# Shaping a minibinder for a bacterial DUF1844 domain-containing protein

The surface that the binder covers on this bacterial DUF1844 domain-containing protein is part helix and part loop. The helices present a mixture of hydrophobic and polar side chains, while the target's N-terminal segment and a proline-containing loop add further surface.

The target sequence is: MSEKAVLPEVTFTTFIMSLNTSCLVCLGELPEPSSGETKKDLACAKHTIDTLEMLKQKTKGNLEKEEEDLLSHILYDLKMRYVKALK

The binder has 65 residues, with a short N-terminal loop and two helices joined by a connecting loop. It starts as: MSLFSERILKALKKYFKLMISYLEKIINDDDVDEETKKMAKINRKFYKAYLKKVEELLKKYKEKQ

Co-folded model of the target and the binder:
């Protein structure tokens, strides 16, 4: 039954963590994979934050407590880092 | 790198470990083509580096407590 499990398990949590990671790369908090360098792409970071905010709105009232808490913490953390990166 | 909450760091650690485990399955699957395995190896290197950074931050977070 697990022979077809070449693809990662898709859950809401793994999806928002993938977006969190991508945003941290855009903010220069994690190194970019191809170059090993950090760069700030604030347009990319803002786009990813907006995507997470859209997901929060679309899923309102439909998330488990753990999912809702994690998404809220991610958004707060990324927005704070985005503001710092504007400097 | 600025301050992370311990909750976010633990969530990142769990996610990066999951992705490494998934990529190792791809690398070890004889039915997967060599180009896909090559990309999986590159991605595994990324997630291992990210995991190392998160583990360092978790250690420093606990040392400041």
């Amino acid at each position: 039954m697990s022979e077809k499990a070449v693809l990662p398990e898709v859950t809401f949590t793994t999806f928002i963590m993938s977006l969190n990671t991508s945003c941290l790369v855009c903010l220069g908090e994690l190194p970019e994979p191809s170059s090993g360098e950090t760069k700030k792409d604030l347009a990319c970071a803002k786009h990813t934050i907006d995507t997470l905010e859209m997901l929060k709105q679309k899923t309102k009232g439909n998330l488990e407590k753990e999912e809702e808490d994690l998404l809220s913490h991610i958004l707060y953390d990324l927005k704070m880092r985005y503001v710092k990166a504007l400097k | 790198m600025s301050l992370f909450s311990e909750r976010i760091l633990k969530a990142l650690k769990k996610y990066f470990k999951l992705m490494i485990s998934y990529l190792e399955k791809i690398i070890n699957d004889d039915d997967v083509d060599e180009e896909t395995k090559k990309m999986a190896k590159i991605n595994r290197k990324f997630y291992k580096a990210y995991l190392k950074k998160v583990e360092e931050l978790l250690k420093k977070y606990k040392e400041k407590q």

Everything said here about binding, structures and outcomes alike, comes from computational prediction rather than measurement. Each design makes a replacement in the best design so far and is compared with it, and only improvements are carried forward.

## Helix 1 and the N-terminal loop

Q: What does Ile26Val do in the binder's helix 1?

A: The predicted effect is neutral, and Ile26 stays. Neither side chain keeps steady contact with the target, so trimming a carbon here probably goes unnoticed at the interface.

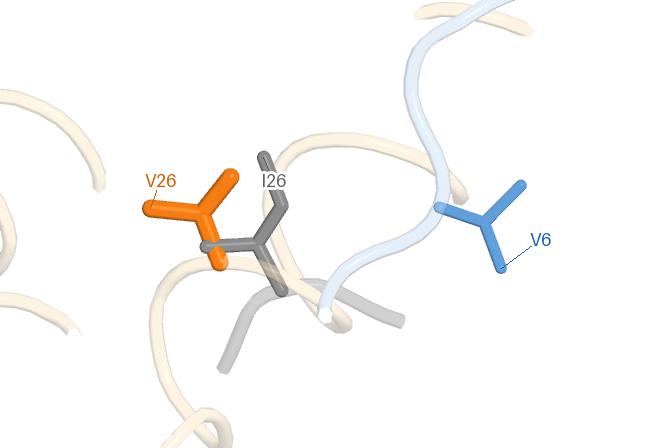
Ile26Val is shown near target Val6, with the old side chain gray, the new one orange and the target's residues blue. The close-ups each come from a single predicted structure, whose polar contacts are dashed; only those that persist from model to model count as bonds in the text.

Q: How does Ser5Gln, in the N-terminal loop, fare?

A: It is about level by the score and is not kept. Neither serine nor glutamine engages the target steadily. Elsewhere, binder Phe4 gains contact with target His73, and binder Arg7 hydrogen-bonds to the backbone of target Glu66, yet these additions bring no net benefit.

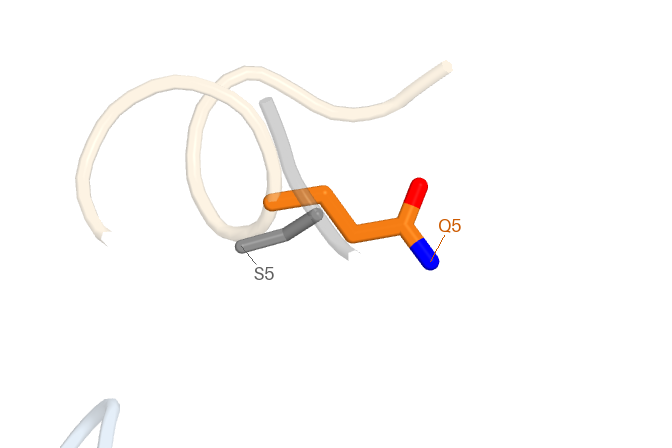
Ser5Gln is shown, with no target residue close enough to draw.

Q: What follows from Phe16Gln in helix 1?

A: The calculation disfavors it. Phenylalanine rests against target Thr21, whereas the glutamine design cannot be placed on the target with confidence. A flexible polar amide is probably a poor substitute for the broad, nonpolar ring.

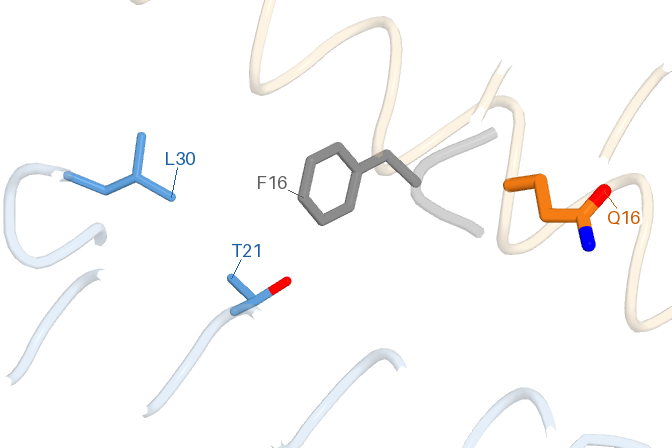
Phe16Gln is shown with target Thr21 and Leu30.

Q: What about Tyr15Arg, next along the helix?

A: The predicted effect is negative. Tyr15 lies against target Met17 and Ser18, and with arginine the binder's placement becomes uncertain. Methionine pairs well with aromatic rings, so the loss of that packing and the arrival of a charge may both count against this design.

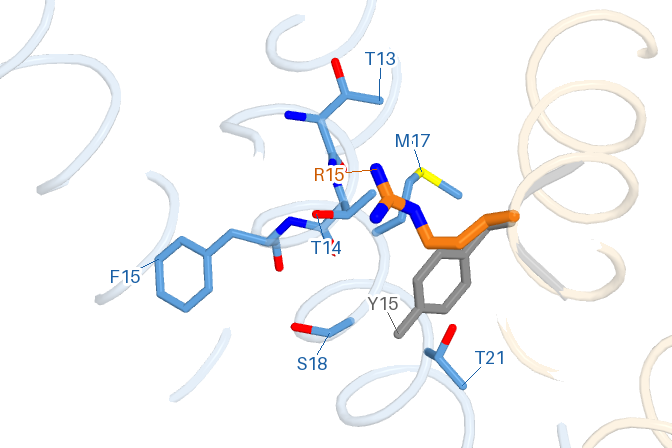
Tyr15Arg is laid onto the earlier design's pose, beside target Thr13, Thr14, Phe15, Met17, Ser18 and Thr21.

Q: How does the design respond to Tyr22Ile, later in helix 1?

A: It is inferior by the score. Tyrosine covers Val6, Leu7 and Pro8 in the target's N-terminal segment, but isoleucine yields no reliable model of the complex. Since isoleucine is hydrophobic too, the reach and flat shape of the ring seem to matter.

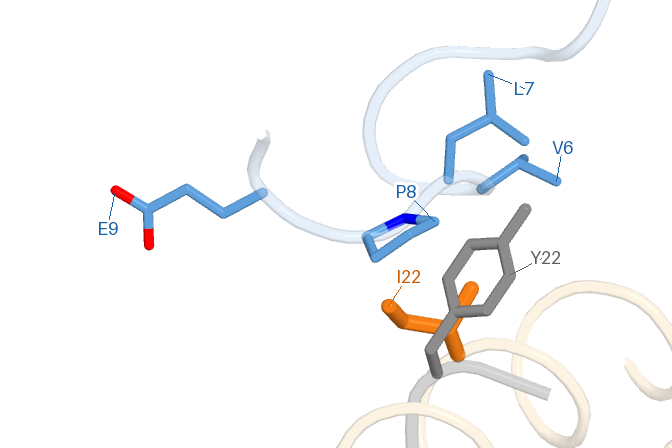
Tyr22Ile appears with target Val6, Leu7, Pro8 and Glu9.

Q: What happens with Phe4Gly in the N-terminal loop?

A: The modelled interface improves, and Gly4 is carried forward. Phenylalanine touches target Leu24 and Arg81, while glycine has no lasting contact, so the contacts do not explain the gain. Perhaps a smaller, more flexible residue lets the rest of the binder settle better.

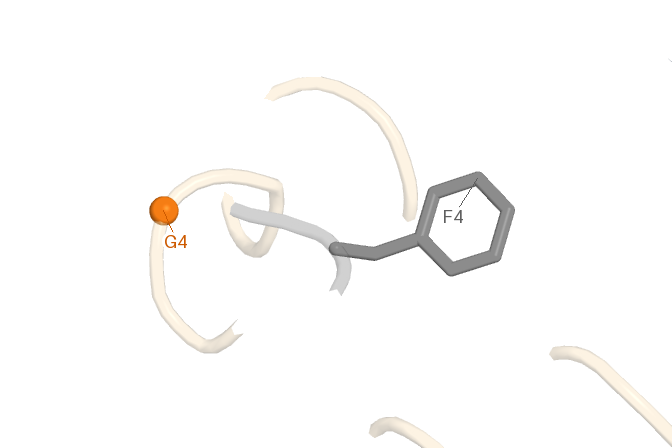
Phe4Gly is shown with the earlier binder laid onto the variant's pose and no target residue near enough to draw.

Q: What does Phe16Trp do in helix 1?

A: The predicted effect is positive, and Trp16 joins Gly4 in the best design so far. Tryptophan keeps the packing against target Thr21, adds a hydrogen bond to it and reaches target Leu30. Glutamine can also form hydrogen bonds but is disfavored here, which suggests that the site suits a polar group carried on a large aromatic surface.

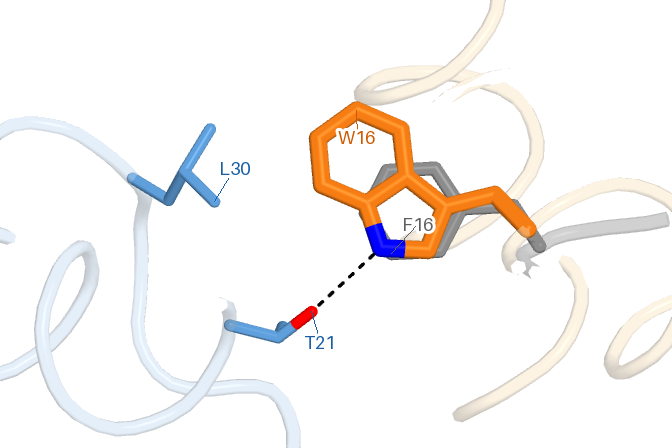
Phe16Trp appears beside target Thr21 and Leu30.

## Along both helices

Q: How does Tyr50Met, in helix 2, turn out?

A: The modelled interface deteriorates sharply, so Tyr50 stays. Its ring sits against target Leu30 and Pro31, and it hydrogen-bonds to the Pro31 backbone. Methionine has neither ring nor hydroxyl, which may be why no dependable bound arrangement emerges.

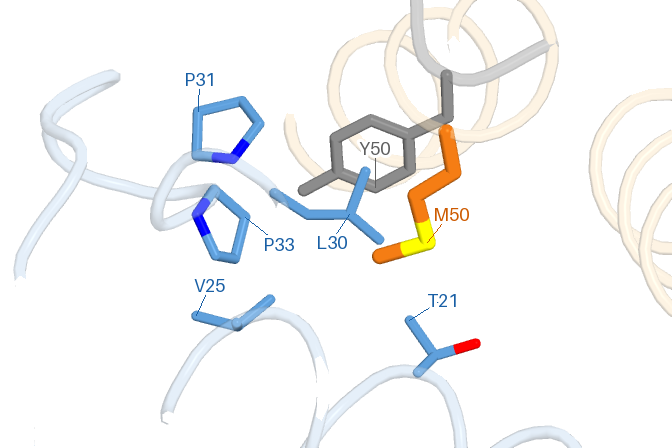
Tyr50Met is shown among target Thr21, Val25, Leu30, Pro31 and Pro33.

Q: What is the effect of Arg7Leu, early in helix 1?

A: It is strongly favored by the calculation and is carried forward with Gly4 and Trp16. Arginine leans on target His73; leucine retains that contact and also meets target Leu70. A compact nonpolar side chain probably suits this patch better than a long, charged one. Farther away, binder Asp29 gains contact with target Lys4.

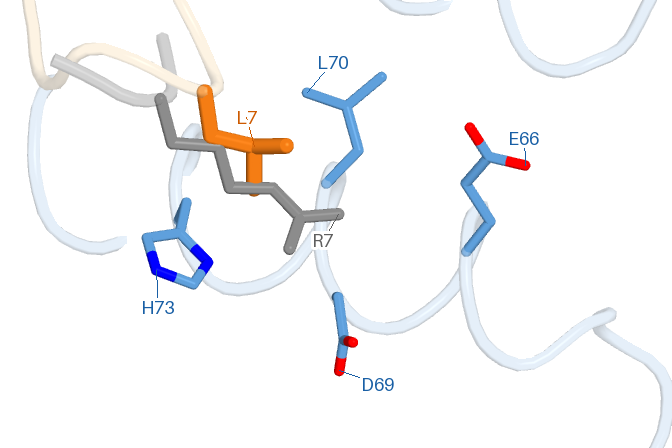
Arg7Leu is shown with target Glu66, Asp69, Leu70 and His73.

Q: What comes of Ala49Ile in helix 2?

A: This design is inferior by the score, and Ala49 remains. Alanine has no steady partner, and isoleucine only grazes target Pro31. Binder Tyr50 gains contact with target Thr21, but binder Leu3, Asp29 and Met39 lose theirs with target Leu30, Lys4 and Ser34, respectively. The added bulk may shift how the whole binder sits.

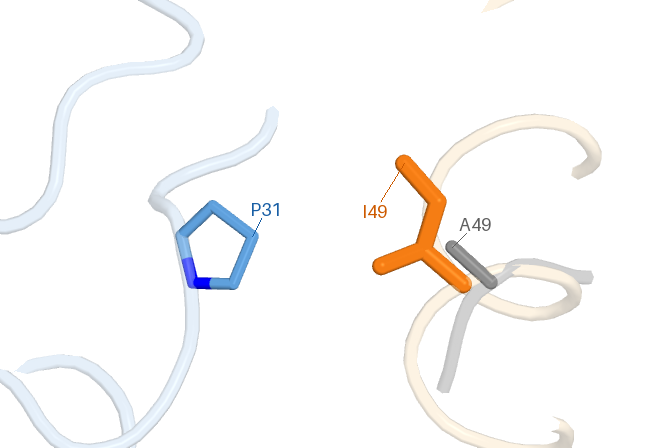
Ala49Ile appears next to target Pro31.

## The connecting loop and helix 2

Q: How does Asp29Ser fare in the connecting loop?

A: The calculation has no clear preference, so Asp29 stays. Aspartate touches target Lys4, and serine gives up that contact at no evident cost. This suggests that the contact contributes little to the gain from Arg7Leu.

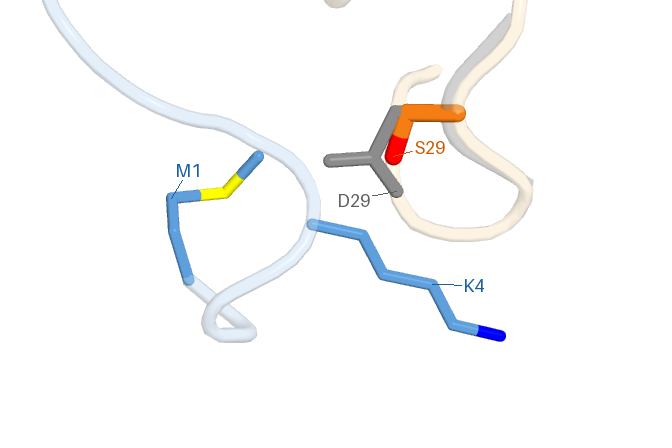
Asp29Ser is shown with target Met1 and Lys4.

Q: What does Phe46Tyr do in helix 2?

A: The modelled interface is essentially unchanged, and Phe46 is retained. Either ring lies along Pro33, Ser35 and Gly36 of the target loop. The extra hydroxyl appears to be tolerated without finding a useful partner.

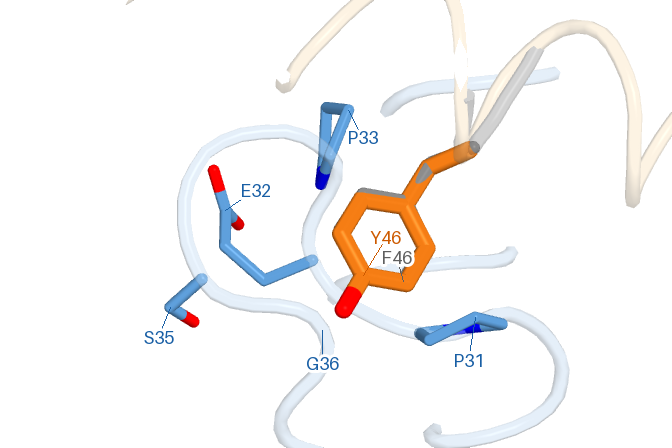
Phe46Tyr appears with target Pro31, Glu32, Pro33, Ser35 and Gly36.

Q: And Asn43Gln, a turn earlier in that helix?

A: The predicted effect is neutral, leaving Asn43 in place. Asparagine hydrogen-bonds to the backbone of target Pro33, while the longer glutamine bonds to target Ser34 instead. Binder Leu3 and Asp29 also lose touch with target Leu30 and Lys4, respectively. The new bond may roughly compensate for the old.

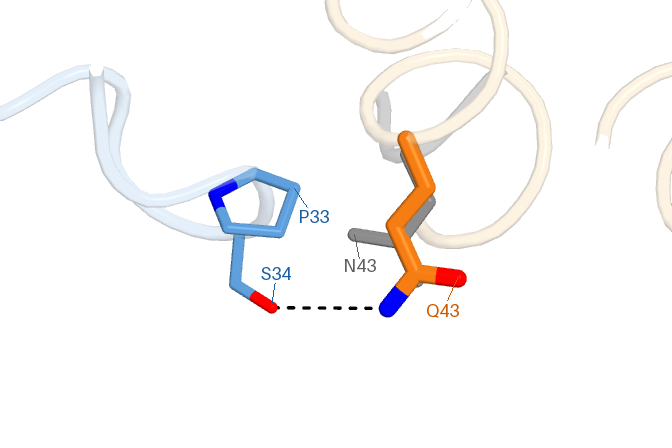
Asn43Gln is shown beside target Pro33 and Ser34.

Q: What happens with Thr36Ala, near the start of helix 2?

A: The designs are about equal by the score, and Thr36 stays. Neither residue holds a contact with the target, which is consistent with a position outside the interface.

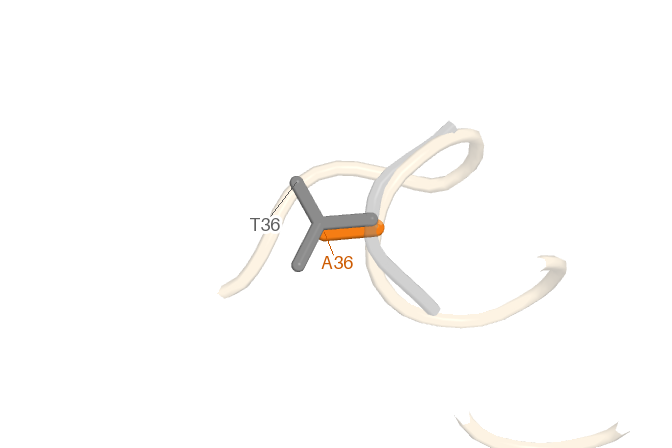
Thr36Ala is shown, with no target residue within drawing distance.

Q: How does the design respond to Tyr50Trp in helix 2?

A: The calculation strongly disfavors it. Tryptophan still meets target Leu30 and Pro31 and spreads onto Thr21, Val25 and Pro33, but the hydrogen bond to the Pro31 backbone disappears. Binder Met39 and Ile42 also part from target Ser34, and binder Asn43 loses its bond to target Pro33.

The larger ring may be displacing helix 2 from the target loop. Together with the methionine result, this suggests that position 50 depends on tyrosine's combination of size and hydroxyl placement.

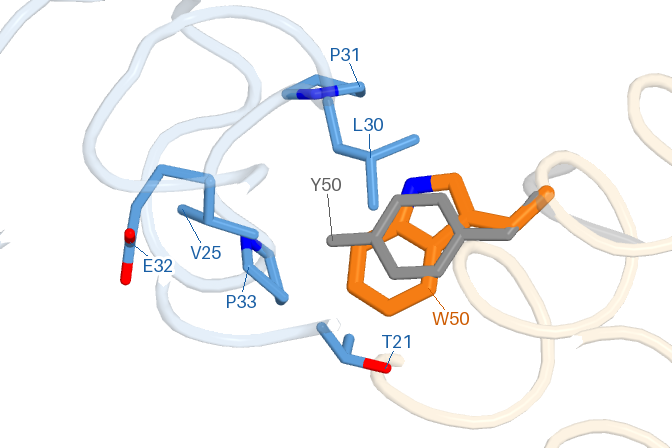
Tyr50Trp is shown among target Thr21, Val25, Leu30, Pro31, Glu32 and Pro33.

Q: What follows from Asp29Trp in the connecting loop?

A: There is no appreciable predicted effect, and the replacement is not kept. Contact with target Lys4 gives way to a light brush against target Ser2 and Ala5. With aspartate, serine and tryptophan all faring alike, this position seems to ask little of its side chain.

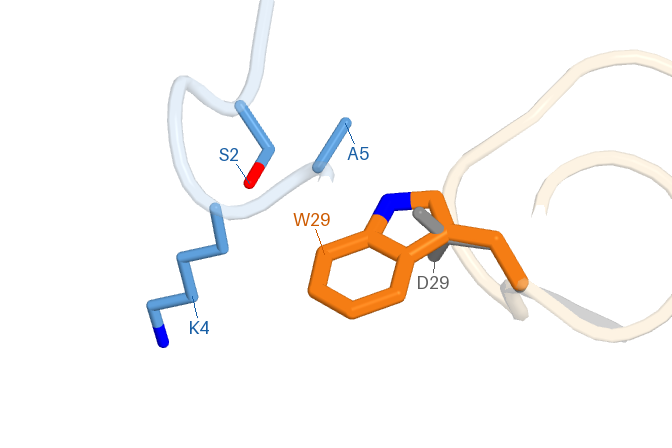
Asp29Trp appears with target Ser2, Lys4 and Ala5.

## Facing the target's helices and loops

Q: What does Ala11Ile do in helix 1?

A: The predicted effect is strongly negative, so Ala11 remains. Its methyl group nestles against target Met17 and Leu70, whereas the isoleucine design has no trustworthy placement. The likely reason is crowding: even a hydrophobic site may lack room for a larger, branched side chain.

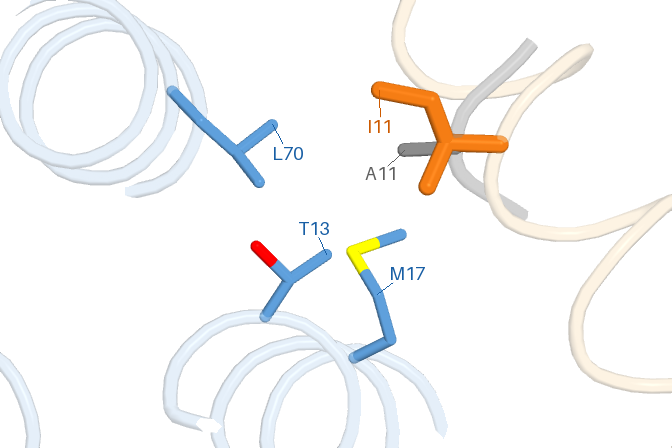
Ala11Ile is shown with target Thr13, Met17 and Leu70.

Q: How does Asp31Leu, in the connecting loop, turn out?

A: The calculation rates it about the same, and Asp31 stays. The salt bridge to target Lys4 vanishes, leucine finds no steady partner, and binder Asp29 also lets go of Lys4. A charge pair near the end of the target chain may be too mobile and exposed to water to contribute much.

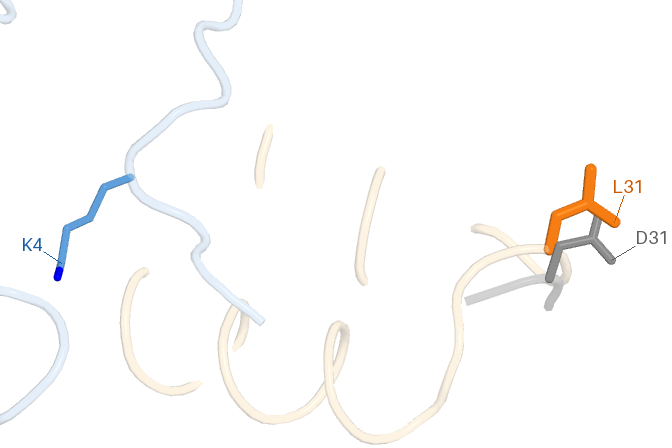
Asp31Leu appears near target Lys4.

Q: What is the effect of Met39His in helix 2?

A: It is neither favored nor disfavored by the calculation, and Met39 is retained. Methionine touches target Ser34, while histidine makes no persistent contact, and binder Asn43 loses its hydrogen bond to the backbone of target Pro33. Both interactions appear dispensable, so their loss alone is unlikely to explain the Tyr50Trp result.

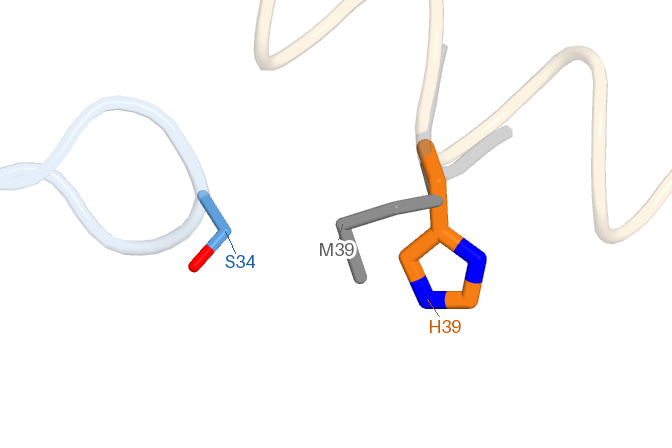
Met39His is shown beside target Ser34.

## The whole interface

The best design overall is Phe4Gly/Arg7Leu/Phe16Trp. It is far superior to the starting design by the score, and its interface is predicted with confidence.

Its sequence is: MSLGSELILKALKKYWKLMISYLEKIINDDDVDEETKKMAKINRKFYKAYLKKVEELLKKYKEKQ

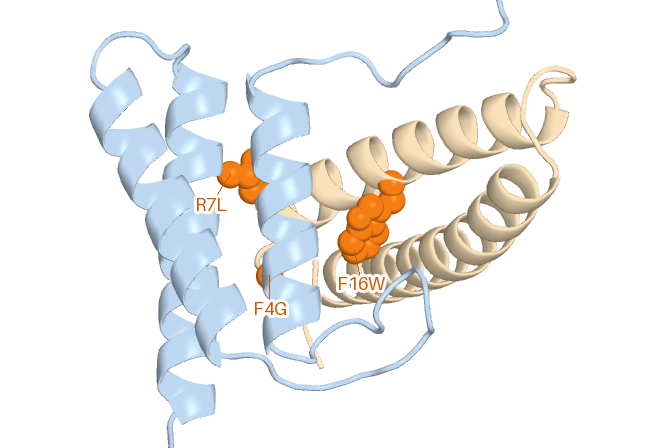
The whole final complex is shown with the target pale blue, the binder pale orange and the side chains that differ from the start as orange spheres.

On the binder's helix 1, the predictions favor nonpolar and aromatic side chains sized to their sites: leucine at position 7 against target Leu70 and His73, and small alanine at 11 against target Met17 and Leu70. They favor tyrosine at 15 over target Thr14, Met17 and Ser18, tryptophan at 16 against target Thr21 and Leu30, and tyrosine at 22 across target Val6 to Pro8. In the loop ahead of this helix, they prefer glycine to phenylalanine at position 4.

On helix 2, the predictions favor Tyr50, which both packs against the target loop and hydrogen-bonds to its backbone, and they accept either phenylalanine or tyrosine at 46. The replacements tried at binder positions 5, 26, 29, 31, 36, 39 and 43 make little computed difference. What the predictions advise against is adding bulk at 11 or 49, giving up the rings at 15, 16 or 22, and exchanging Tyr50 for a flexible chain or a larger ring.